# Antibody variants against an Hpt domain-containing protein

The target was an Hpt domain-containing protein from Labrys.

Target sequence: MACCTRRPAAIGCSRFFPIKEASITEDPIARLRLRFVDRARDQLDALRTLAKDLATSTREDHADLVRIAHSLSGASGTFGFPEVSRCAFELETALTTPDGADPAAIRRHLAVLITELEAALG

Starting antibody Fv: VH: QVQLVQSGAEVKKPGASVKVSCKASGYTFTFYEIHWVRQAPGQGLEWMGYIDPYLGVIKYNEKFKGKATMTSDTSASTAYMELSSLRSDDTAVYYCARDESDDGDGLAYWGQGTTVTVSS VL: DIVMTQSPSTLSASVGDRVTITCKASQSILDILAWYQQKPGKAPKLLISNANKLQSGVPSRFSGSGSGTEFTLTISSLQPDDFATYFCQQYRHRPLTFGQGTKLEIK

Predicted complex (target, then binder):
């Protein structure tokens, strides 16, 4: 999968430096950060739905979770959200463990990622 | 060359459903979102939502939530939009579109449009 | 929802004229705006992104400007091929929204 070539764009720590209108028009990296944040909100909604499905399902196919976690793990640090990146990496790791995924661990890591995304996206 | 080819025109009765297809070629299908835009006769353009065919993430315009269902088949490089419980005011041309790059430079590539006509 | 209001709704002009179409957003969209051209029976064609970035293959007589809430599309010397309807579109906030369109009629 070439997901990293689709997502990589450097962007500063937006939550520490409010974006001014002038900086957006003159800073293409700031524009990419706004796109990342908008998409991350859509991904957060998807994660909430998947968390609800996990609570009521014996399904073992986690492809959607793995792909979302991988995307957030690779991109969030670049866009100034290192804790989101760490939480997403831990969820991805739990989902892809060779010993088989522990459903309780998956639910815990997913809940932590959702909480961190909610805090980061405000 | 990037190309989006849509399924042919449909004539439906009220209450029916329709599924429009959008086959992509000339690029890696999972790398880009597919957006859906409608245009009622003589009217402007309305954004209906998008699907990320890699992540499976969908965002609907709230106006079309419950009316439209977006899906994709990555093995066929094809996006779908199903419209349910059709009414006469669902008569429109429906476009699929893709952005130019990951930085969100607008909708650079468009399908030819699929005309859906709902009449009794 | 961000309302995009274009003016004028219809514009009649002659070949060689300089024409200006304006687009106003109901709240700031920074420079995150696109312009499209649509001819009858055809899909829209992207002309300009990010308010002023001319797309590849689009003639240099087209230009865009503006930021915040007010934007313009300018055709410096109108050609017969420019007869079409023009739409602005914001992509800063969901839902993405288009202006109502400006029909450019060539005499």
């Amino acid at each position: 999968m070439a997901c990293c070539t689709r997502r990589p764009a450097a962007i500063g720590c937006s939550r520490f430096f409010p974006i001014k209108e002038a900086s957006i028009t003159e800073d293409p990296i700031a524009r990419l950060r706004l796109r990342f944040v908008d998409r991350a909100r859509d991904q957060l909604d998807a994660l909430r739905t998947l968390a609800k499905d996990l609570a009521t399902s014996t399904r073992e196919d986690h492809a959607d979770l793995v792909r979302i976690a991988h995307s957030l793990s690779g991109a969030s640090g670049t866009f100034g959200f290192p804790e989101v990146s760490r939480c997403a990496f831990e969820l991805e790791t739990a989902l892809t463990t060779p010993d088989g995924a522990d459903p309780a661990a998956i639910r815990r890591h997913l809940a932590v990622l959702i909480t961190e995304l909610e805090a980061a996206l405000g | 060359q990037v190309q989006l080819v849509q399924s042919g025109a449909e004539v439906k009765k009220p209450g029916a459903s329709v599924k429009v297809s959008c086959k992509a070629s000339g690029y890696t299908f999972t790398f880009y979102e597919i957006h859906w835009v409608r245009q009622a006769p003589g009217q402007g353009l309305e954004w209906m939502g998008y699907i990320d065919p890699y992540l499976g993430v969908i965002k609907y315009n709230e106006k079309f939530k419950g009316k439209a269902t977006m899906t994709s088949d990555t093995s066929a490089s094809t996006a779908y939009m199903e419209l349910s419980s059709l009414r006469s005011d669902d008569t429109a041309v429906y476009y699929c579109a893709r952005d130019e790059s990951d930085d969100g430079d607008g909708l650079a590539y468009w399908g030819q449009g699929t005309t859906v006509t709902v009449s009794s | 929802d961000i309302v995009m209001t274009q003016s004028p709704s219809t514009l009649s002009a002659s070949v060689g004229d300089r024409v200006t179409i304006t687009c106003k957003a109901s709240q700031s969209i920074l420079d995150i705006l696109a312009w499209y051209q649509q001819k009858p029976g055809k899909a829209p064609k992207l002309l300009i992104s990010n308010a002023n970035k001319l797309q590849s293959g689009v003639p240099s007589r087209f230009s865009g400007s503006g930021s915040g809430t007010e934007f313009t599309l300018t055709i410096s010397s109108l050609q017969p091929d420019d007869f079409a309807t023009y739409f602005c579109q914001q992509y800063r906030h969901r839902p993405l929204t288009f202006g109502q369109g400006t029909k450019l009629e060539i005499k």

Every structure and binding outcome here was predicted by computation, and none was measured.

## CDR-H3 and the light chain around target R31 and R35

The first design combined H:D99E+L:N50D (H: and L: mark the antibody's heavy and light chains, target residues have no prefix, and each chain is numbered sequentially). H:D99, in CDR-H3, had formed a salt bridge with R35, while L:N50, in CDR-L2, rested against R31. Versus the starting antibody, the pair was predicted to bind better.

H:E99 kept the R35 bridge and added others to R6 and R7, and L:D50 paired with R31. H:Y32 and H:E100 also picked up R7. Longer reach and extra negative charge plausibly suited these arginines, although neither mutation could be credited alone. This design became the parent, meaning the best so far and the basis for further mutations.

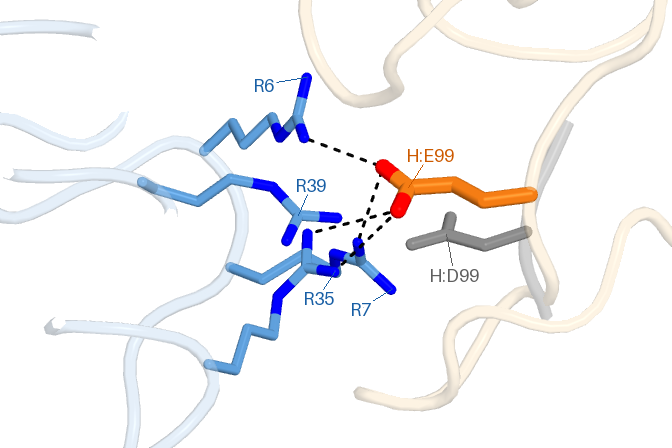
H:D99E beside R6, R7, R35 and R39, with the old side chain gray, the new one orange and target residues blue. Here and below, any dashes link polar atoms that lie close in one sampled model; a bond that most other predictions lack is treated as absent in the text.

L:D31N replaced a CDR-L1 aspartate that touched T25 and formed a salt bridge with R31. Set against the parent, the variant was a far weaker predicted binder. It could not be placed on the target with confidence. Asparagine keeps aspartate's shape without its charge, so the mutation may have given up an attraction while offering nothing in exchange.

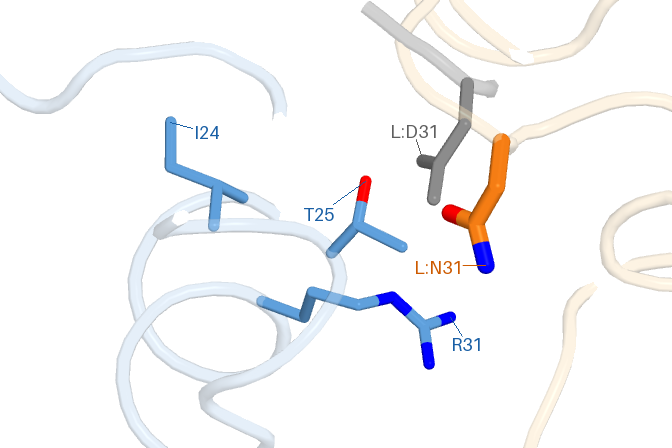
L:D31N with target residues I24, T25 and R31.

Next door, L:I32L altered a residue that only grazed R31 and L34. This variant was expected to bind much less tightly than the parent, and no reliable complex emerged. Such light contacts did not explain the loss. Moving the side chain's branch point may have disturbed the loop itself.

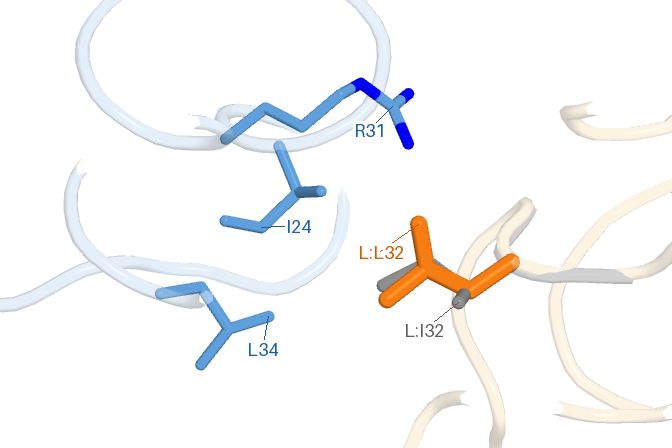
L:I32L laid onto the parent's pose, near I24, R31 and L34.

## CDR-H2 against the target helices

H:V57M lengthened a CDR-H2 side chain nestled against D42, Q43 and I68. Versus the parent, it was computed to bind far worse.

Methionine kept D42 and Q43 and reached R39 and A46, but left I68. Nearby, H:L55 lost Q43 and I68, and H:Y54 stopped leaning on R67. New salt bridges, from H:D52 to R39 and H:K59 to D45, did not make up the difference. The longer side chain probably shifted the loop out of its close fit.

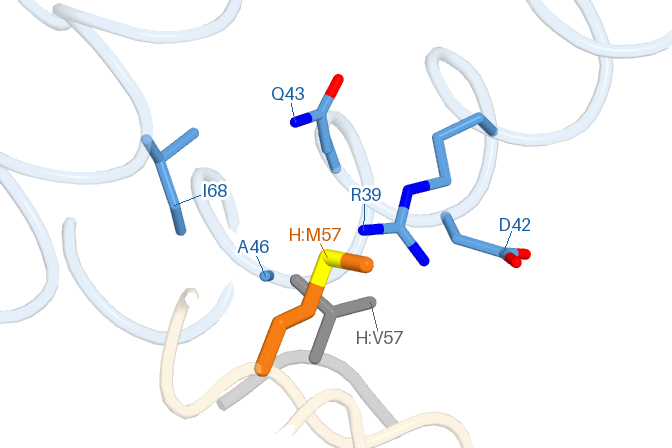
H:V57M among R39, D42, Q43, A46 and I68.

In the same loop, H:Y54R replaced a tyrosine that lay against M1 and R67 and had a backbone hydrogen bond with R67. Set against the parent, this was a stronger predicted binder, and it was carried forward.

The arginine only brushed R67 and S71, while H:L55 gained contact with S71. H:F31 and H:D52 let go of R6, and H:Y32 of R7. The loop may have settled better against the helix, but the contacts gave no clear explanation.

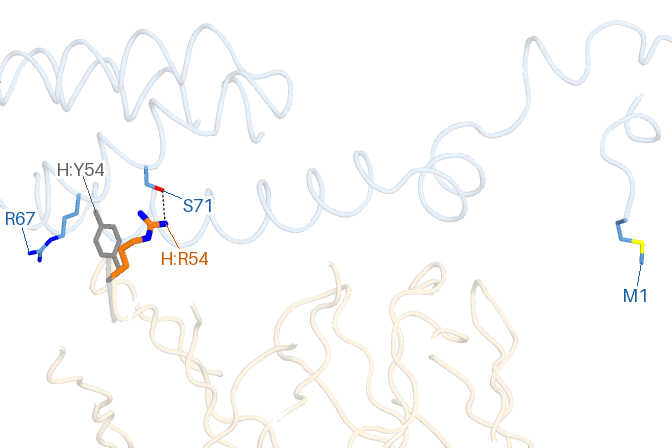
H:Y54R with target residues M1, R67 and S71.

H:G56K put a long, positive side chain on a CDR-H2 position with no lasting target contact. The variant was predicted to bind much less tightly than its new parent. Its position on the target was uncertain, leaving no contacts to interpret. Lysine may have been awkward in this particular sequence context, though the cause remained unclear.

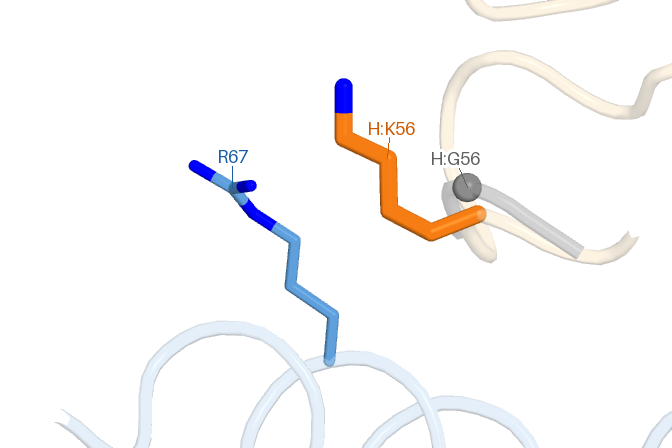
H:G56K superimposed on the parent's pose, near R67.

## Both chains along target R31 to D42

H:E33D+H:V57I+L:D31N+L:R92L changed several loops together. H:E33, in CDR-H1, had bridged to R35 and R39, and H:V57 touched D42, Q43 and I68. L:D31 met T25 and R31, while L:R92, in CDR-L3, lay against L34 and paired with D38. Versus the parent, the combination was modelled as binding far worse, with no dependable placement. L:D31N had already been damaging alone, making it a reasonable suspect without clearing the others.

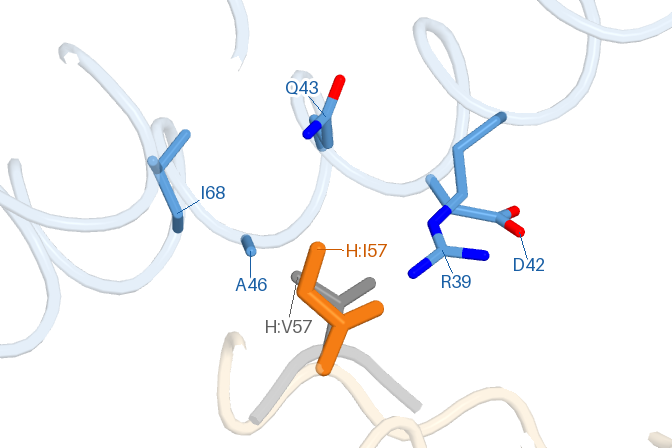
H:V57I from the combined design, with R39, D42, Q43, A46 and I68.

H:V57I+H:D103T+L:D31N+L:R94F repeated two of those mutations in different company. H:D103, in CDR-H3, had only skimmed L32. L:R94, in CDR-L3, formed a salt bridge with D42 while sitting near the similarly charged R39. Set against the parent, the variant was a far weaker binder in the prediction, and its binding geometry was unresolved. Phenylalanine could not replace the charge pairing with D42, but L:D31N again confounded the comparison.

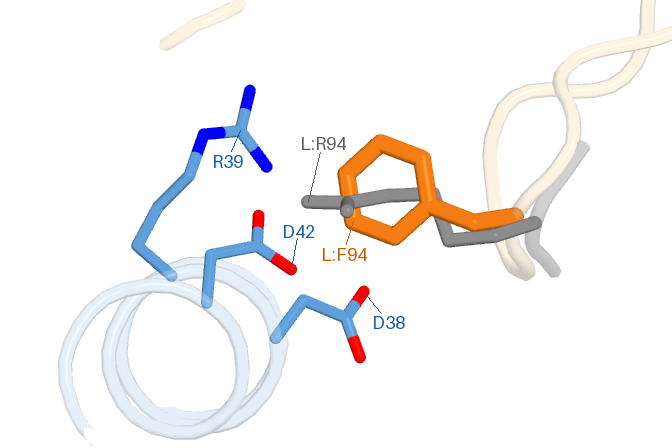
L:R94F laid onto the parent's pose, beside D38, R39 and D42.

In H:E33S+H:Y50P+H:K59L+L:D31G, the acids facing R35, R39 and R31 changed along with two CDR-H2 residues. Of those, H:Y50 had hydrogen-bonded to D42 and H:K59 rested against it. The variant was expected to bind far less tightly than the parent. No trustworthy complex was obtained. Stripping away so many polar groups likely removed complementary chemistry, and proline may also have strained the backbone.

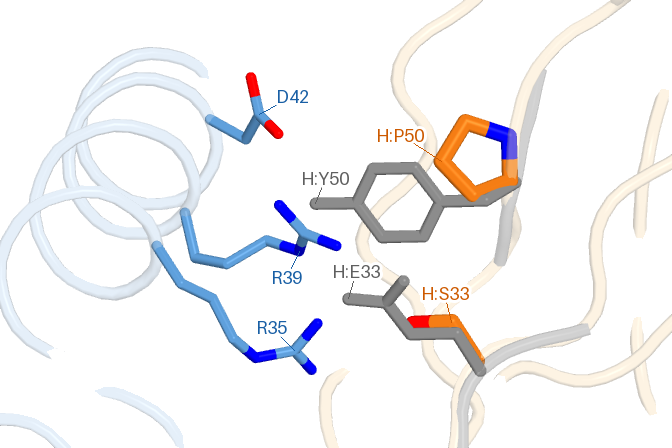
H:E33S+H:Y50P overlaid on the parent's pose, with R35, R39 and D42.

## The CDR-L1 and CDR-H2 contact surfaces

L:L30W enlarged a CDR-L1 leucine that sat against E21 and I24. Versus the parent, it was predicted to bind far worse. The antibody had no well-defined placement, so the reason could only be inferred: tryptophan's broad, rigid rings may not have fitted where leucine had.

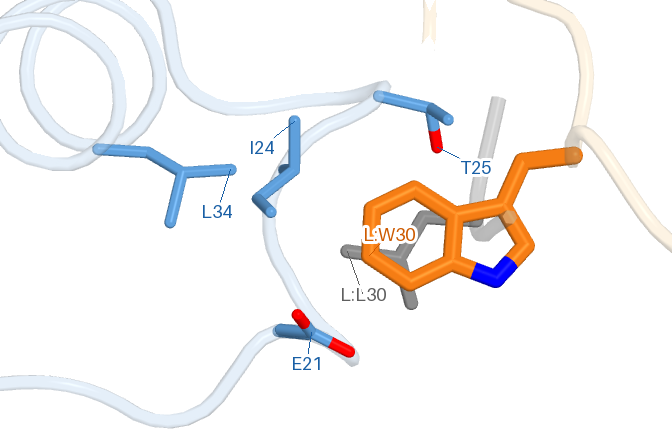
L:L30W among E21, I24, T25 and L34.

H:V57I was then tried alone, at the valine touching D42, Q43 and I68. Set against the parent, it was a roughly equivalent predicted binder, and the parent was retained. Isoleucine touched the same residues. Like valine, and unlike methionine, it branches next to the backbone, which probably preserved the fit. This made H:V57I an unlikely sole cause of the losses in the earlier combinations.

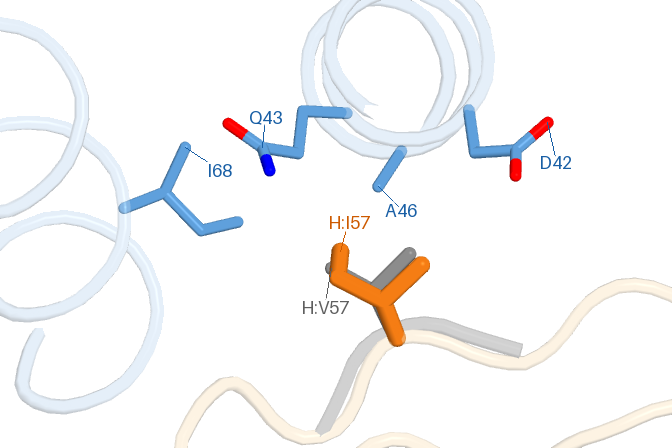
H:V57I with D42, Q43, A46 and I68.

H:Y50D replaced the tyrosine that both leaned on D42 and hydrogen-bonded to it. The variant was computed to bind much less tightly than the parent, and no convincing arrangement was found. Aspartate lacks the ring's surface and reach, and its negative charge would probably have been unwelcome opposite another aspartate.

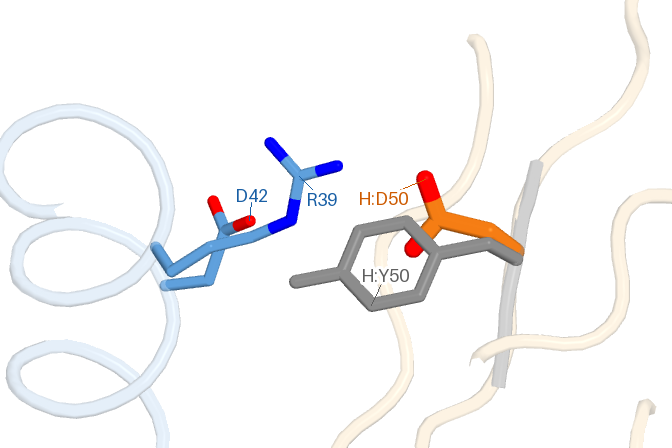
H:Y50D placed in the parent's pose, beside R39 and D42.

H:E99D+L:D31I shortened the acid paired with R35 and put a hydrophobic residue in place of the aspartate contacting T25 and R31. Versus the parent, the pair was predicted to bind about equally well, and it was not carried forward.

H:D99 bridged to R35 and R39, and L:I31 lay against I24 and T25. H:E100 gained a salt bridge with R35 and H:D105 with R31, although L:D50 no longer pressed against R31. An acid at L:31 was therefore not indispensable. Hydrophobic contact and a substitute partner for R31 may have compensated here.

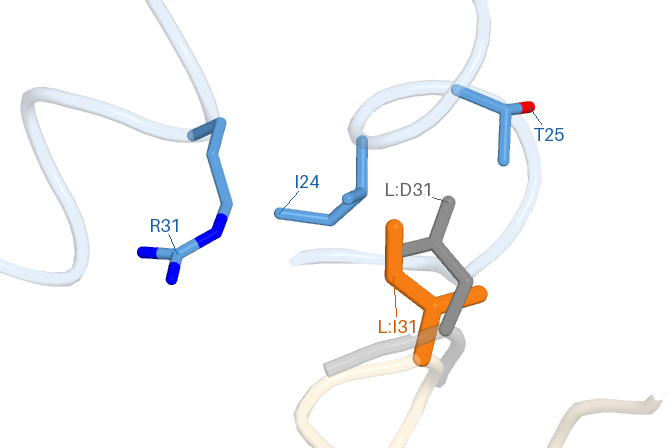
L:D31I with target residues I24, T25 and R31.

H:L55F changed the CDR-H2 leucine lying among Q43, R67, I68 and S71. Set against the parent, the variant was a far weaker predicted binder. Its contacts could not be assigned reliably. With neighbors on several sides, this position may have had too little room for a flat aromatic ring.

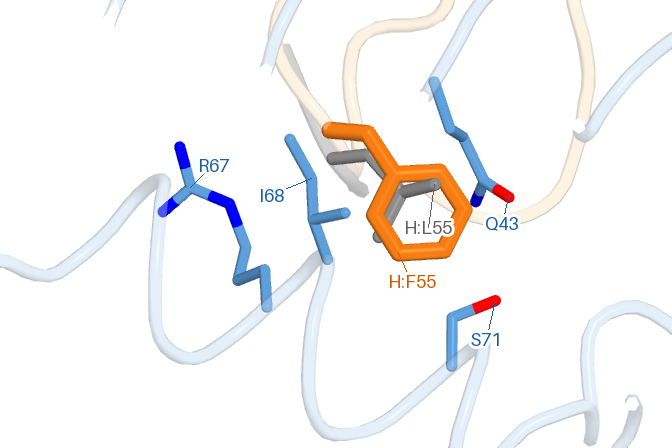
H:L55F among Q43, R67, I68 and S71.

## CDR-L3 and the heavy chain around target R39

H:F31G+H:G56K+L:D50N+L:R94K involved both chains. H:F31, in CDR-H1, and H:G56 had no persistent target contacts. L:D50 paired with R31, and L:R94 paired with D42 close to R39. The variant was predicted to bind more tightly than the parent, and it became the new parent.

L:K94 formed salt bridges with D38 and D42 and a hydrogen bond to the D38 backbone, though it remained near R39. L:N50 rested on R31 and hydrogen-bonded to it, H:K56 grazed R67, and H:G31 stayed unengaged. Meanwhile, H:L55 lost I68 and L:R92 lost its bridge to D38. Lysine's compact charged tip may have suited the acidic pair, but no design isolated its effect. H:G56K, so costly alone, was accommodated in this combination.

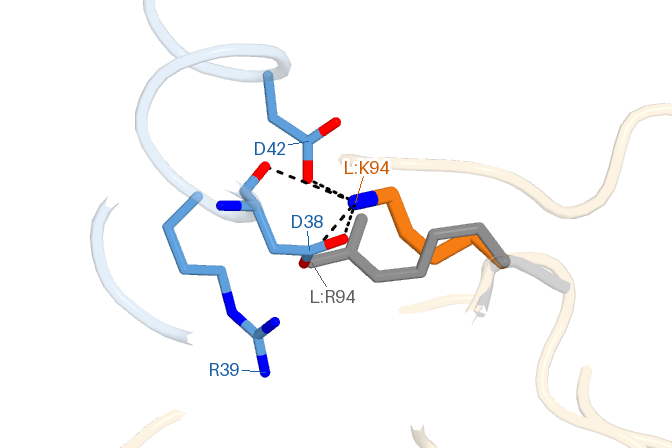
L:R94K beside D38, R39 and D42.

H:E33D, now by itself, shortened the glutamate that bridged to R35 and R39 and lay along R39. Versus the parent, it was modelled as binding worse. Aspartate kept only the R39 bridge. H:D52 also paired with R39, but H:Y50 lost contact with that arginine and L:K94 lost its hydrogen bond to the D38 backbone. The charge was unchanged, so glutamate's extra methylene probably supplied the reach needed to span the arginines.

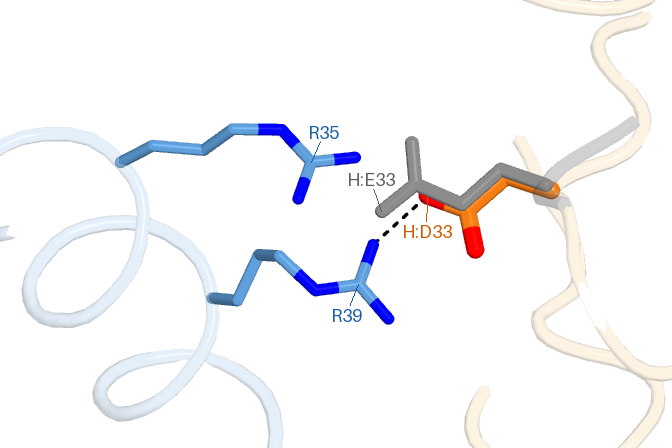
H:E33D with target residues R35 and R39.

H:R54Q+H:V57K+H:G104E+L:K94Y redistributed charge across CDR-H2, CDR-H3 and CDR-L3. In the parent, H:R54 hydrogen-bonded to S71, H:V57 touched D42 and I68, H:G104 had no regular partner, and L:K94 engaged D38 and D42. Set against that parent, the variant was a far weaker predicted binder, with no credible bound arrangement. Removing the positive charge from the acidic pair and placing one beside hydrophobic I68 were both plausible causes, but the effects could not be separated.

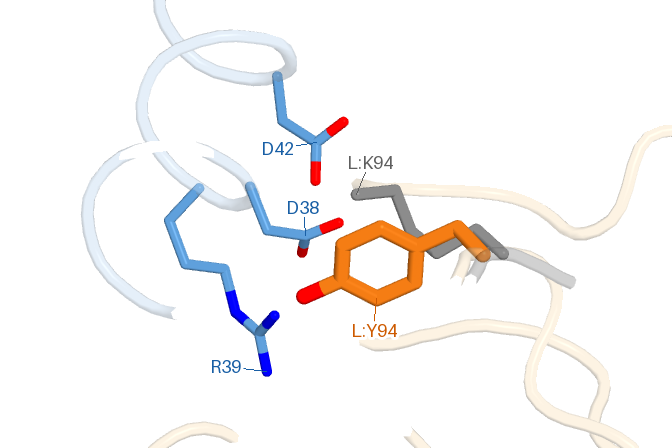
L:K94Y laid onto the parent's pose, near D38, R39 and D42.

## The interface as a whole

The best design overall carried H:F31G+H:Y54R+H:G56K+H:D99E+L:R94K relative to the start, with L:N50 restored. It was predicted to bind far better than the starting antibody, and its interface was modelled with confidence.

Final sequence: VH: QVQLVQSGAEVKKPGASVKVSCKASGYTFTGYEIHWVRQAPGQGLEWMGYIDPRLKVIKYNEKFKGKATMTSDTSASTAYMELSSLRSDDTAVYYCAREESDDGDGLAYWGQGTTVTVSS VL: DIVMTQSPSTLSASVGDRVTITCKASQSILDILAWYQQKPGKAPKLLISNANKLQSGVPSRFSGSGSGTEFTLTISSLQPDDFATYFCQQYRHKPLTFGQGTKLEIK

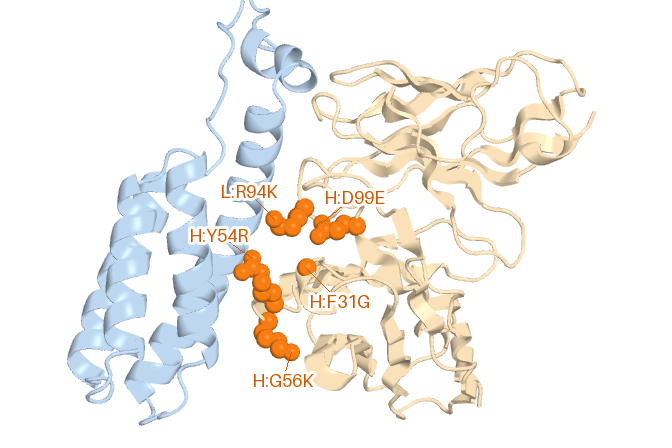
The final complex, with the target pale blue, the antibody pale orange and side chains that differ from the start as orange spheres.

The predictions favored a binder that matched the target's charged helical face in both sign and reach. Opposite R35 and R39, that meant glutamate at H:33, supported by an acid at H:99. Opposite D38 and D42, the best design used lysine at L:94, with H:Y50 hydrogen-bonding to D42 and H:K59 resting against it. R31 was met by L:D31 and L:N50. Isoleucine at L:31 was tolerated alongside H:E99D, whereas every design with asparagine there fared badly.

Around these charges, the predictions favored modest aliphatic side chains: leucine at L:30 against E21 and I24, isoleucine at L:32, leucine at H:55 against Q43, R67 and S71, and valine or isoleucine at H:57 against D42 and I68. At H:54, near S71, they preferred arginine to tyrosine. The changes to avoid for predicted binding were aromatic bulk at L:30 or H:55, a long side chain at H:57, a shorter acid at H:33, and an acid at H:50 facing D42.